The starting design is an antibody Fv modelled against small ribosomal subunit protein bS6 from Paenarthrobacter aurescens. Its CDR-L1 lies across the target's strands and an adjoining loop, with CDR-L2 and CDR-H3 alongside.

Target sequence: MRPYELMVIIDPEVEERTVESSLQKFLNVITTDGGTIEKVDIWGRRRLAYDIKKKSEGIYAVVNFTAAPATAKELDRQLSLNETIMRTKIIRPEDQKVVAE

Starting design: VH: QVQLVQSGAEVKKPGASVKVSCKASGYTFTSYYIHWVRQAPGQGLEWMGYINPNSGDTKYHQNFKDRVTMTRDTSISTAYMELSRLRSDDTAVYYCARPRVSSSRLGELGYWGQGTTVTVSS VL: DIVMSQSPSSLSASVGDRVTITCKSSQSLYNEFYVLILLAWYQQKPGKSPKLLIYWASFLQSGVPDRFSGSGSGTDFTLTISSLQPEDFATYYCQQSLKGTTFGQGTKLEIK

Every complex described here is a computed model, and every binding outcome is a prediction drawn from such models, with nothing measured. Binder residues carry VH or VL, target residues carry no prefix, and numbering runs sequentially along each chain. The starting design serves as the current lead until a mutant improves on it.

The first mutant is VL Y30L + VL Y34N. VL Tyr30 rests against Ala49 and Tyr50 and hydrogen-bonds to the latter, while VL Tyr34 hydrogen-bonds to Glu5 and lies against Met7 and Trp43. Given these edits, the model would expect greatly diminished binding. It cannot place the mutant reliably, so there are no new contacts to interpret. Losing two rings probably removes important packing, but neither edit can be singled out.

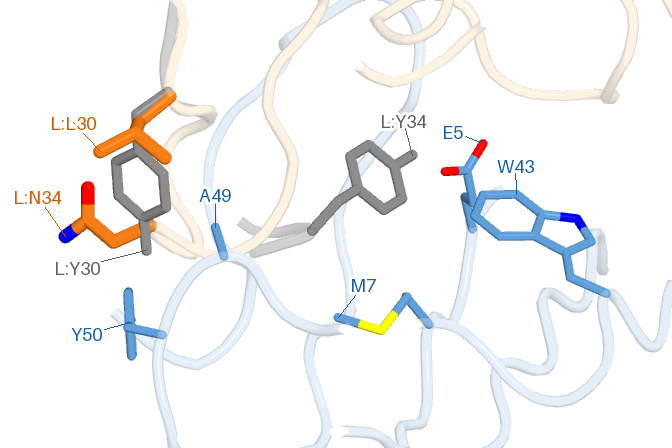
VL Y30L + VL Y34N is overlaid on the starting pose, with old side chains gray, new ones orange, and target Glu5, Met7, Trp43, Ala49 and Tyr50 blue. Dashes in these pictures mark polar contacts in a single prediction; the description keeps to bonds found in a majority of the models.

VH Y33L replaces a tyrosine that only grazes Pro93 and Glu94. Honestly, this mutant looks like a wash in the prediction. The leucine makes no lasting contact, and a few contacts elsewhere lapse. The ring apparently contributes little.

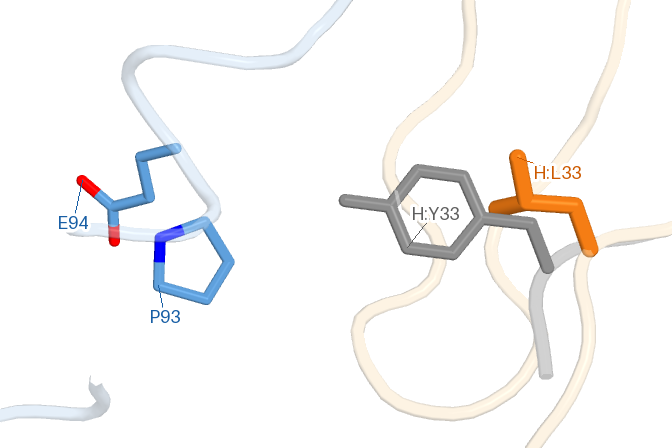
VH Y33L is shown beside Pro93 and Glu94.

VL Y34E + VL V35T changes the tyrosine that meets Glu5, Met7 and Trp43, together with a valine nestled among Ile9, Leu48, Ala49, Tyr50, Ile52 and Arg87. Given this pair, the mutant is expected to fall far short of the current lead in binding. No dependable pose emerges. Plausibly, glutamate repels Glu5 and threonine brings a hydroxyl into a largely greasy pocket, though their effects are not separated.

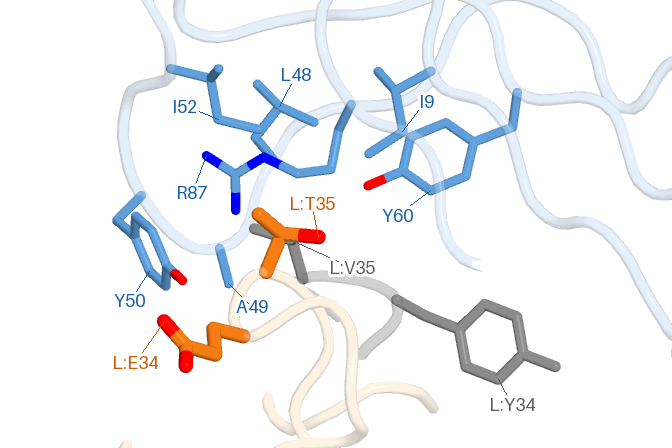
VL Y34E + VL V35T appears with Ile9, Leu48, Ala49, Tyr50, Ile52, Tyr60 and Arg87.

VL Y30V exchanges the ring that touches Ala49 and hydrogen-bonds to Tyr50 for a short, branched side chain. The predicted effect on binding, judged against the current lead, is a large improvement. Valine still touches both residues. VL Glu32 now leans on Tyr50 and hydrogen-bonds to it, and VL Ile37 reaches Ala49, although some VH contacts with Lys39 and Asp41 disappear. The smaller residue probably lets CDR-L1 settle more closely against the target loop. This mutant becomes the current lead.

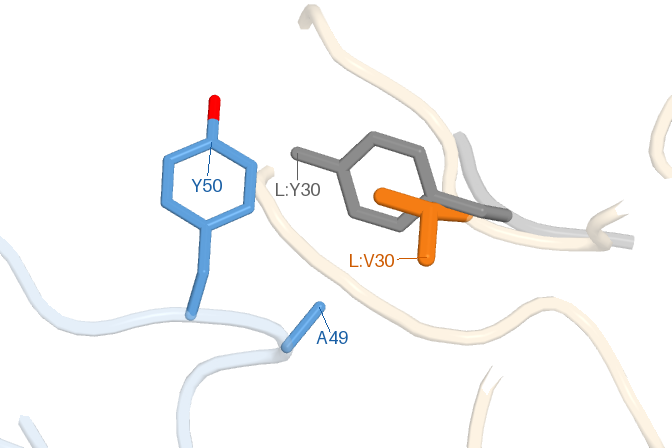
VL Y30V is shown beside Ala49 and Tyr50.

VH S104P + VL F59A alters a serine that now only brushes Pro93 and Gln96, and a phenylalanine lying against Arg46. Given these edits, the model would expect improved binding. The proline sits against Pro93, the alanine scarcely reaches Arg46, and VL Tyr55 gains packing on that arginine. Proline may steady CDR-H3, or removing the phenyl ring may make room around Arg46. Both edits pass into the current lead.

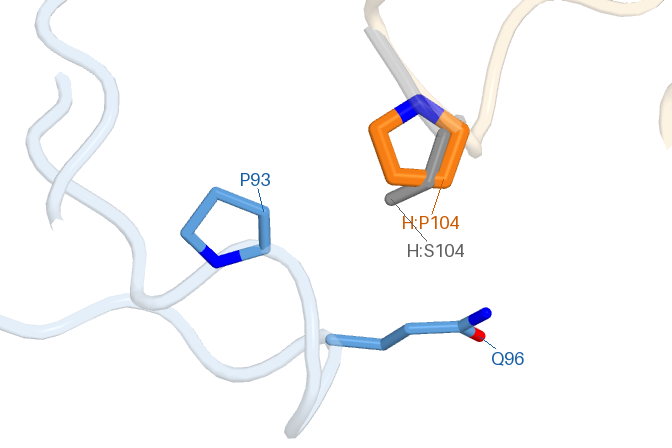
VH S104P is shown with Pro93 and Gln96.

VL L36Q puts an amide in place of a leucine that rests on Tyr60. Honestly, the mutant looks like a step backward in predicted binding. Glutamine keeps that contact and adds hydrogen bonds to Tyr60 and the Arg47 backbone, while VL Tyr55 loses its packing on Arg46. The new bonds may not repay the cost of stripping water from the amide.

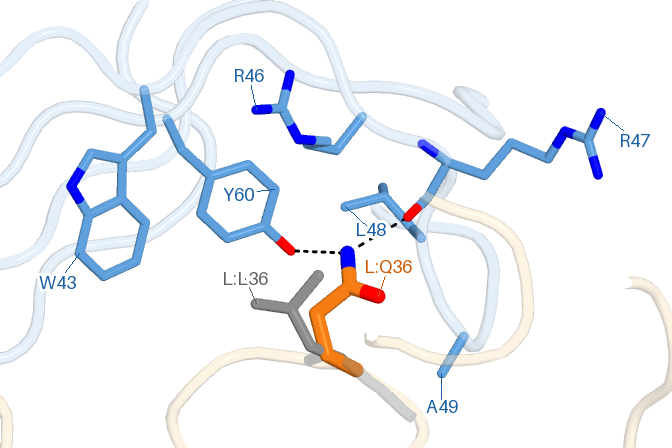
VL L36Q appears among Trp43, Arg46, Arg47, Leu48, Ala49 and Tyr60.

VH N52K + VL V30Y replaces an asparagine hydrogen-bonded to Glu94 and the valine touching Ala49 and Tyr50. With both edits, the mutant is expected to bind far less well than the current lead. Lysine loses the Glu94 bond and merely skims Gln96, while tyrosine recovers its bond to Tyr50. The result fits the earlier preference for valine, although the lysine may share the blame.

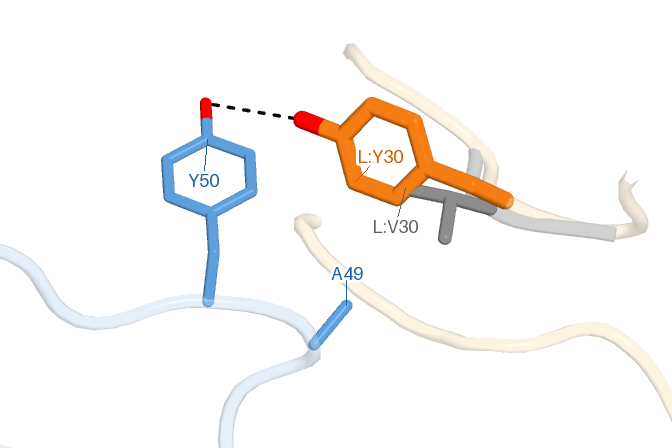
VL V30Y is shown beside Ala49 and Tyr50.

VL L36I + VL Y55Q changes the leucine on Tyr60 and a framework tyrosine that both lies against Arg46 and hydrogen-bonds to it. The computed effect on binding, relative to the current lead, is a large reduction. Isoleucine still meets Tyr60, but glutamine finds no stable partner. Losing the hold on Arg46 is a likely cause, though isoleucine's different branching could also matter.

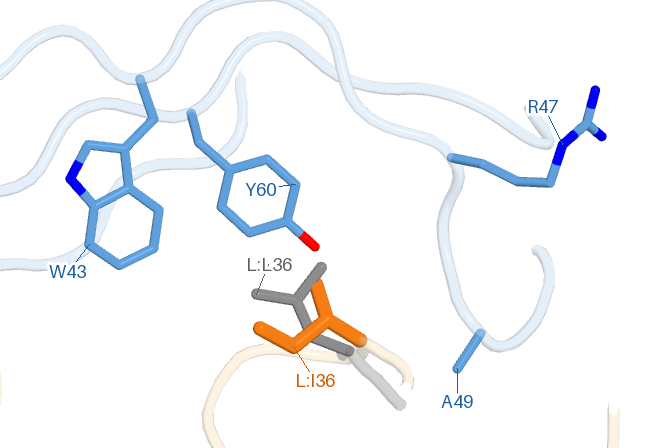
VL L36I appears with Trp43, Arg47, Ala49 and Tyr60.

VH P104S + VL S58Y swaps out the proline against Pro93 and a serine at the fringe of Arg47. Given these edits, the model would expect essentially unaltered binding. The restored serine makes only glancing contacts, while the tyrosine lies against Arg47. Either the proline matters little or the new ring offsets its loss, and neither edit is kept.

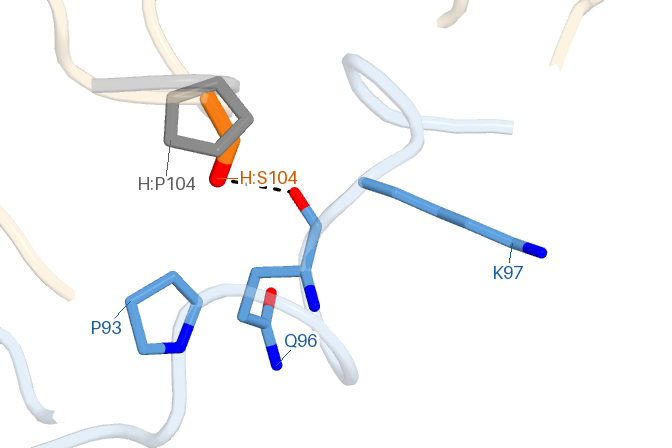
VH P104S is shown with Pro93, Gln96 and Lys97.

VH R105G removes a side chain that contacts Ile91 and Gln96 and hydrogen-bonds to the Gln96 backbone. Honestly, the modelled mutant looks no better and no worse. Glycine holds no steady contact, which suggests that the arginine's interactions bring little net benefit.

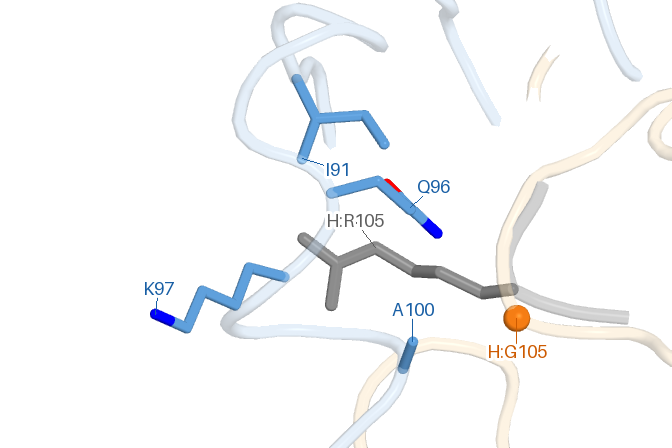
VH R105G appears with Ile91, Gln96, Lys97 and Ala100.

VL Y34L changes only the tyrosine that bonds to Glu5 and rests on Met7 and Trp43. Given this edit, the mutant is expected to fall far below the current lead in binding. Leucine retains the Trp43 contact and the backbone hydrogen bond to Tyr60, but loses Glu5 and Met7, and VL Val35 slips off Arg87. Hydrophobicity alone seems insufficient at a site that suits a ring tipped with a hydroxyl.

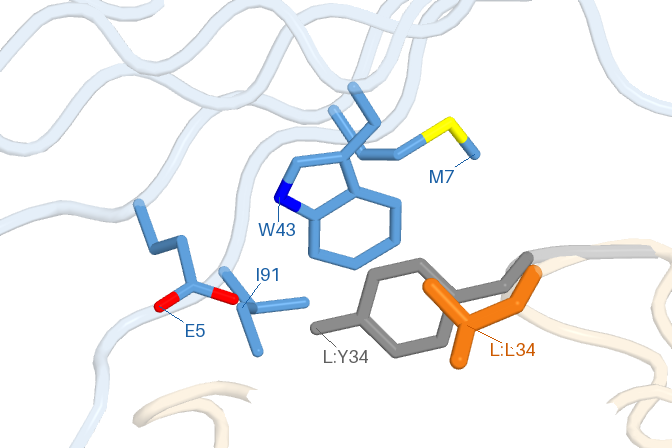
VL Y34L is shown among Glu5, Met7, Trp43 and Ile91.

VH V101T replaces a valine lying on Trp43 with a polar residue of similar shape. Judged against the current lead, the predicted effect on binding is neutral. Threonine hardly reaches Trp43, while VH Pro104 gains contact with Gln96. Several other binder residues cover Trp43, perhaps making this one dispensable.

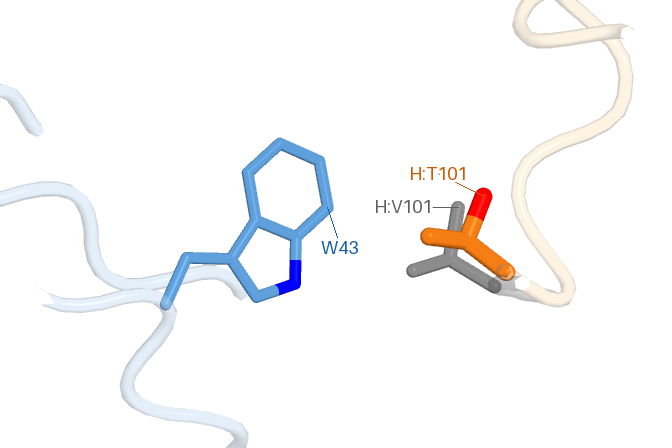
VH V101T is shown beside Trp43.

VH R105P puts proline where arginine meets Ile91 and Gln96. Here the model would expect binding to stay about the same. Proline touches only Gln96, VH Asp57 gains a salt bridge to Lys97, and VL Glu32 and VL Tyr55 each lose an interaction. These shifts may roughly cancel.

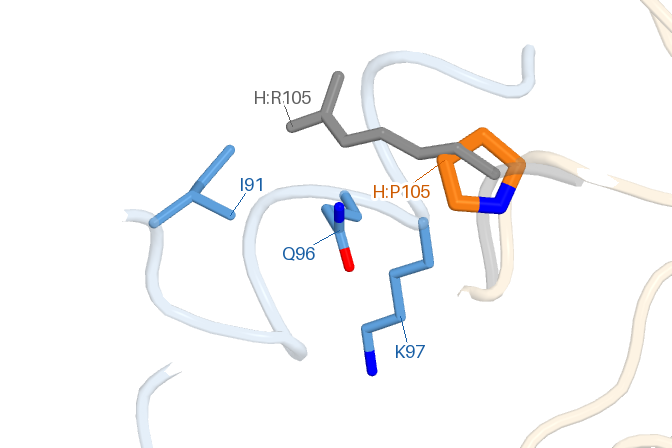
VH R105P appears with Ile91, Gln96 and Lys97.

VH R105Q trades the same arginine, with its Ile91 and Gln96 contacts, for an uncharged amide. Honestly, this looks like a wash in the model. Glutamine stays against Gln96 without the backbone bond, and VL Tyr55 loses its packing on Arg46. Positive charge seems unnecessary here.

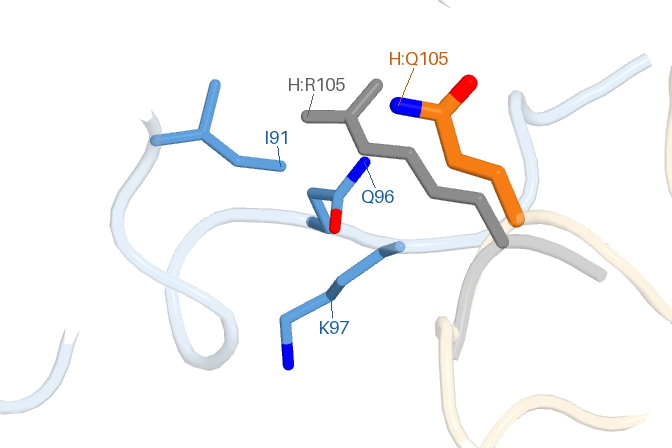
VH R105Q is shown with Ile91, Gln96 and Lys97.

VL Y34L + VL Y55T replaces two tyrosines, one engaging Glu5, Met7 and Trp43, the other Arg46. Given the pair, the mutant is expected to trail the current lead in binding by a wide margin. Leucine keeps Met7 and the backbone bond to Tyr60, while threonine has no lasting contact. VH Arg105 gains a salt bridge to Glu5, apparently too little to compensate. Because VL Y34L is so costly alone, the threonine's share remains unknown.

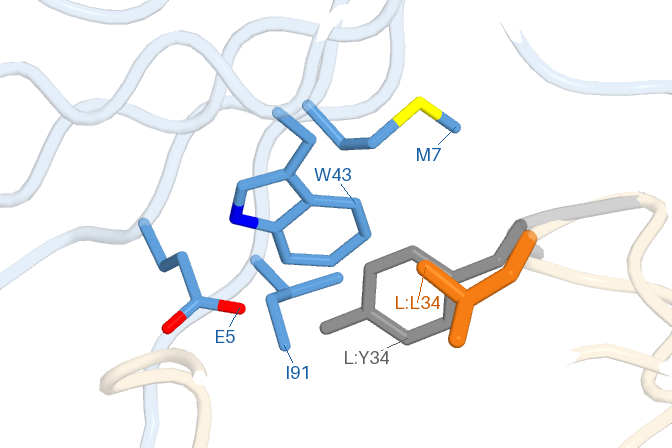
VL Y34L appears with Glu5, Met7, Trp43 and Ile91.

VH R105K + VL S58R changes the arginine on Ile91 and Gln96 and the serine that grazes Arg47. The expected effect on binding, compared with the current lead, is neutral. Lysine keeps both packing contacts, and VH Asn54 gains a hydrogen bond to Glu94. The new arginine lies against Arg47, where added packing may balance charge repulsion.

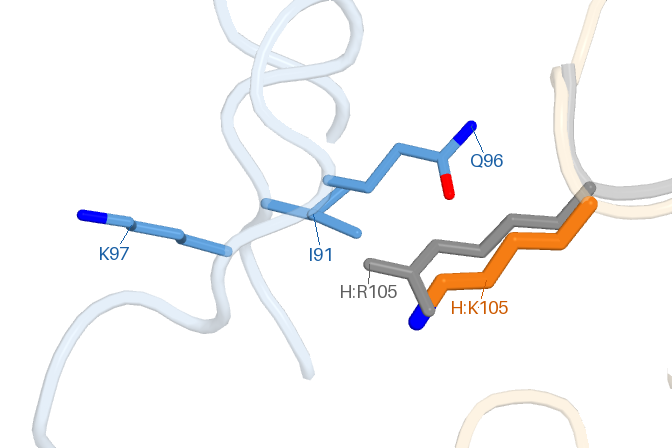
VH R105K is shown with Ile91, Gln96 and Lys97.

The best design overall carries VL Y30V + VH S104P + VL F59A. Its interface is confidently modelled, and it is predicted to bind far better than the start.

Final design: VH: QVQLVQSGAEVKKPGASVKVSCKASGYTFTSYYIHWVRQAPGQGLEWMGYINPNSGDTKYHQNFKDRVTMTRDTSISTAYMELSRLRSDDTAVYYCARPRVSSPRLGELGYWGQGTTVTVSS VL: DIVMSQSPSSLSASVGDRVTITCKSSQSLVNEFYVLILLAWYQQKPGKSPKLLIYWASALQSGVPDRFSGSGSGTDFTLTISSLQPEDFATYYCQQSLKGTTFGQGTKLEIK

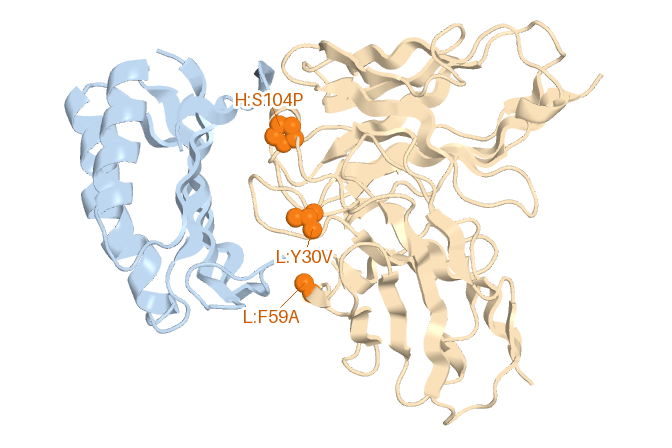
The whole final complex shows the target in pale blue and the binder in pale orange, with side chains that differ from the start as orange spheres.

Against this target, the predictions favor an interface built around CDR-L1. They call for tyrosine at VL 34 to span Glu5, Met7 and Trp43, compact valine at VL 30 beside Ala49 and Tyr50, and nonpolar leucine at VL 36 against Tyr60. Evidence from paired edits also supports valine in the hydrophobic pocket at VL 35, tyrosine at VL 55 against Arg46, and VH Pro104 combined with VL Ala59. VH 33, VH 101, VL 58 and especially VH 105 tolerate the substitutions tried. The predictions argue against losing the tyrosine at VL 34, restoring the bulky ring at VL 30, or trading a nonpolar fit at VL 36 for extra hydrogen bonds.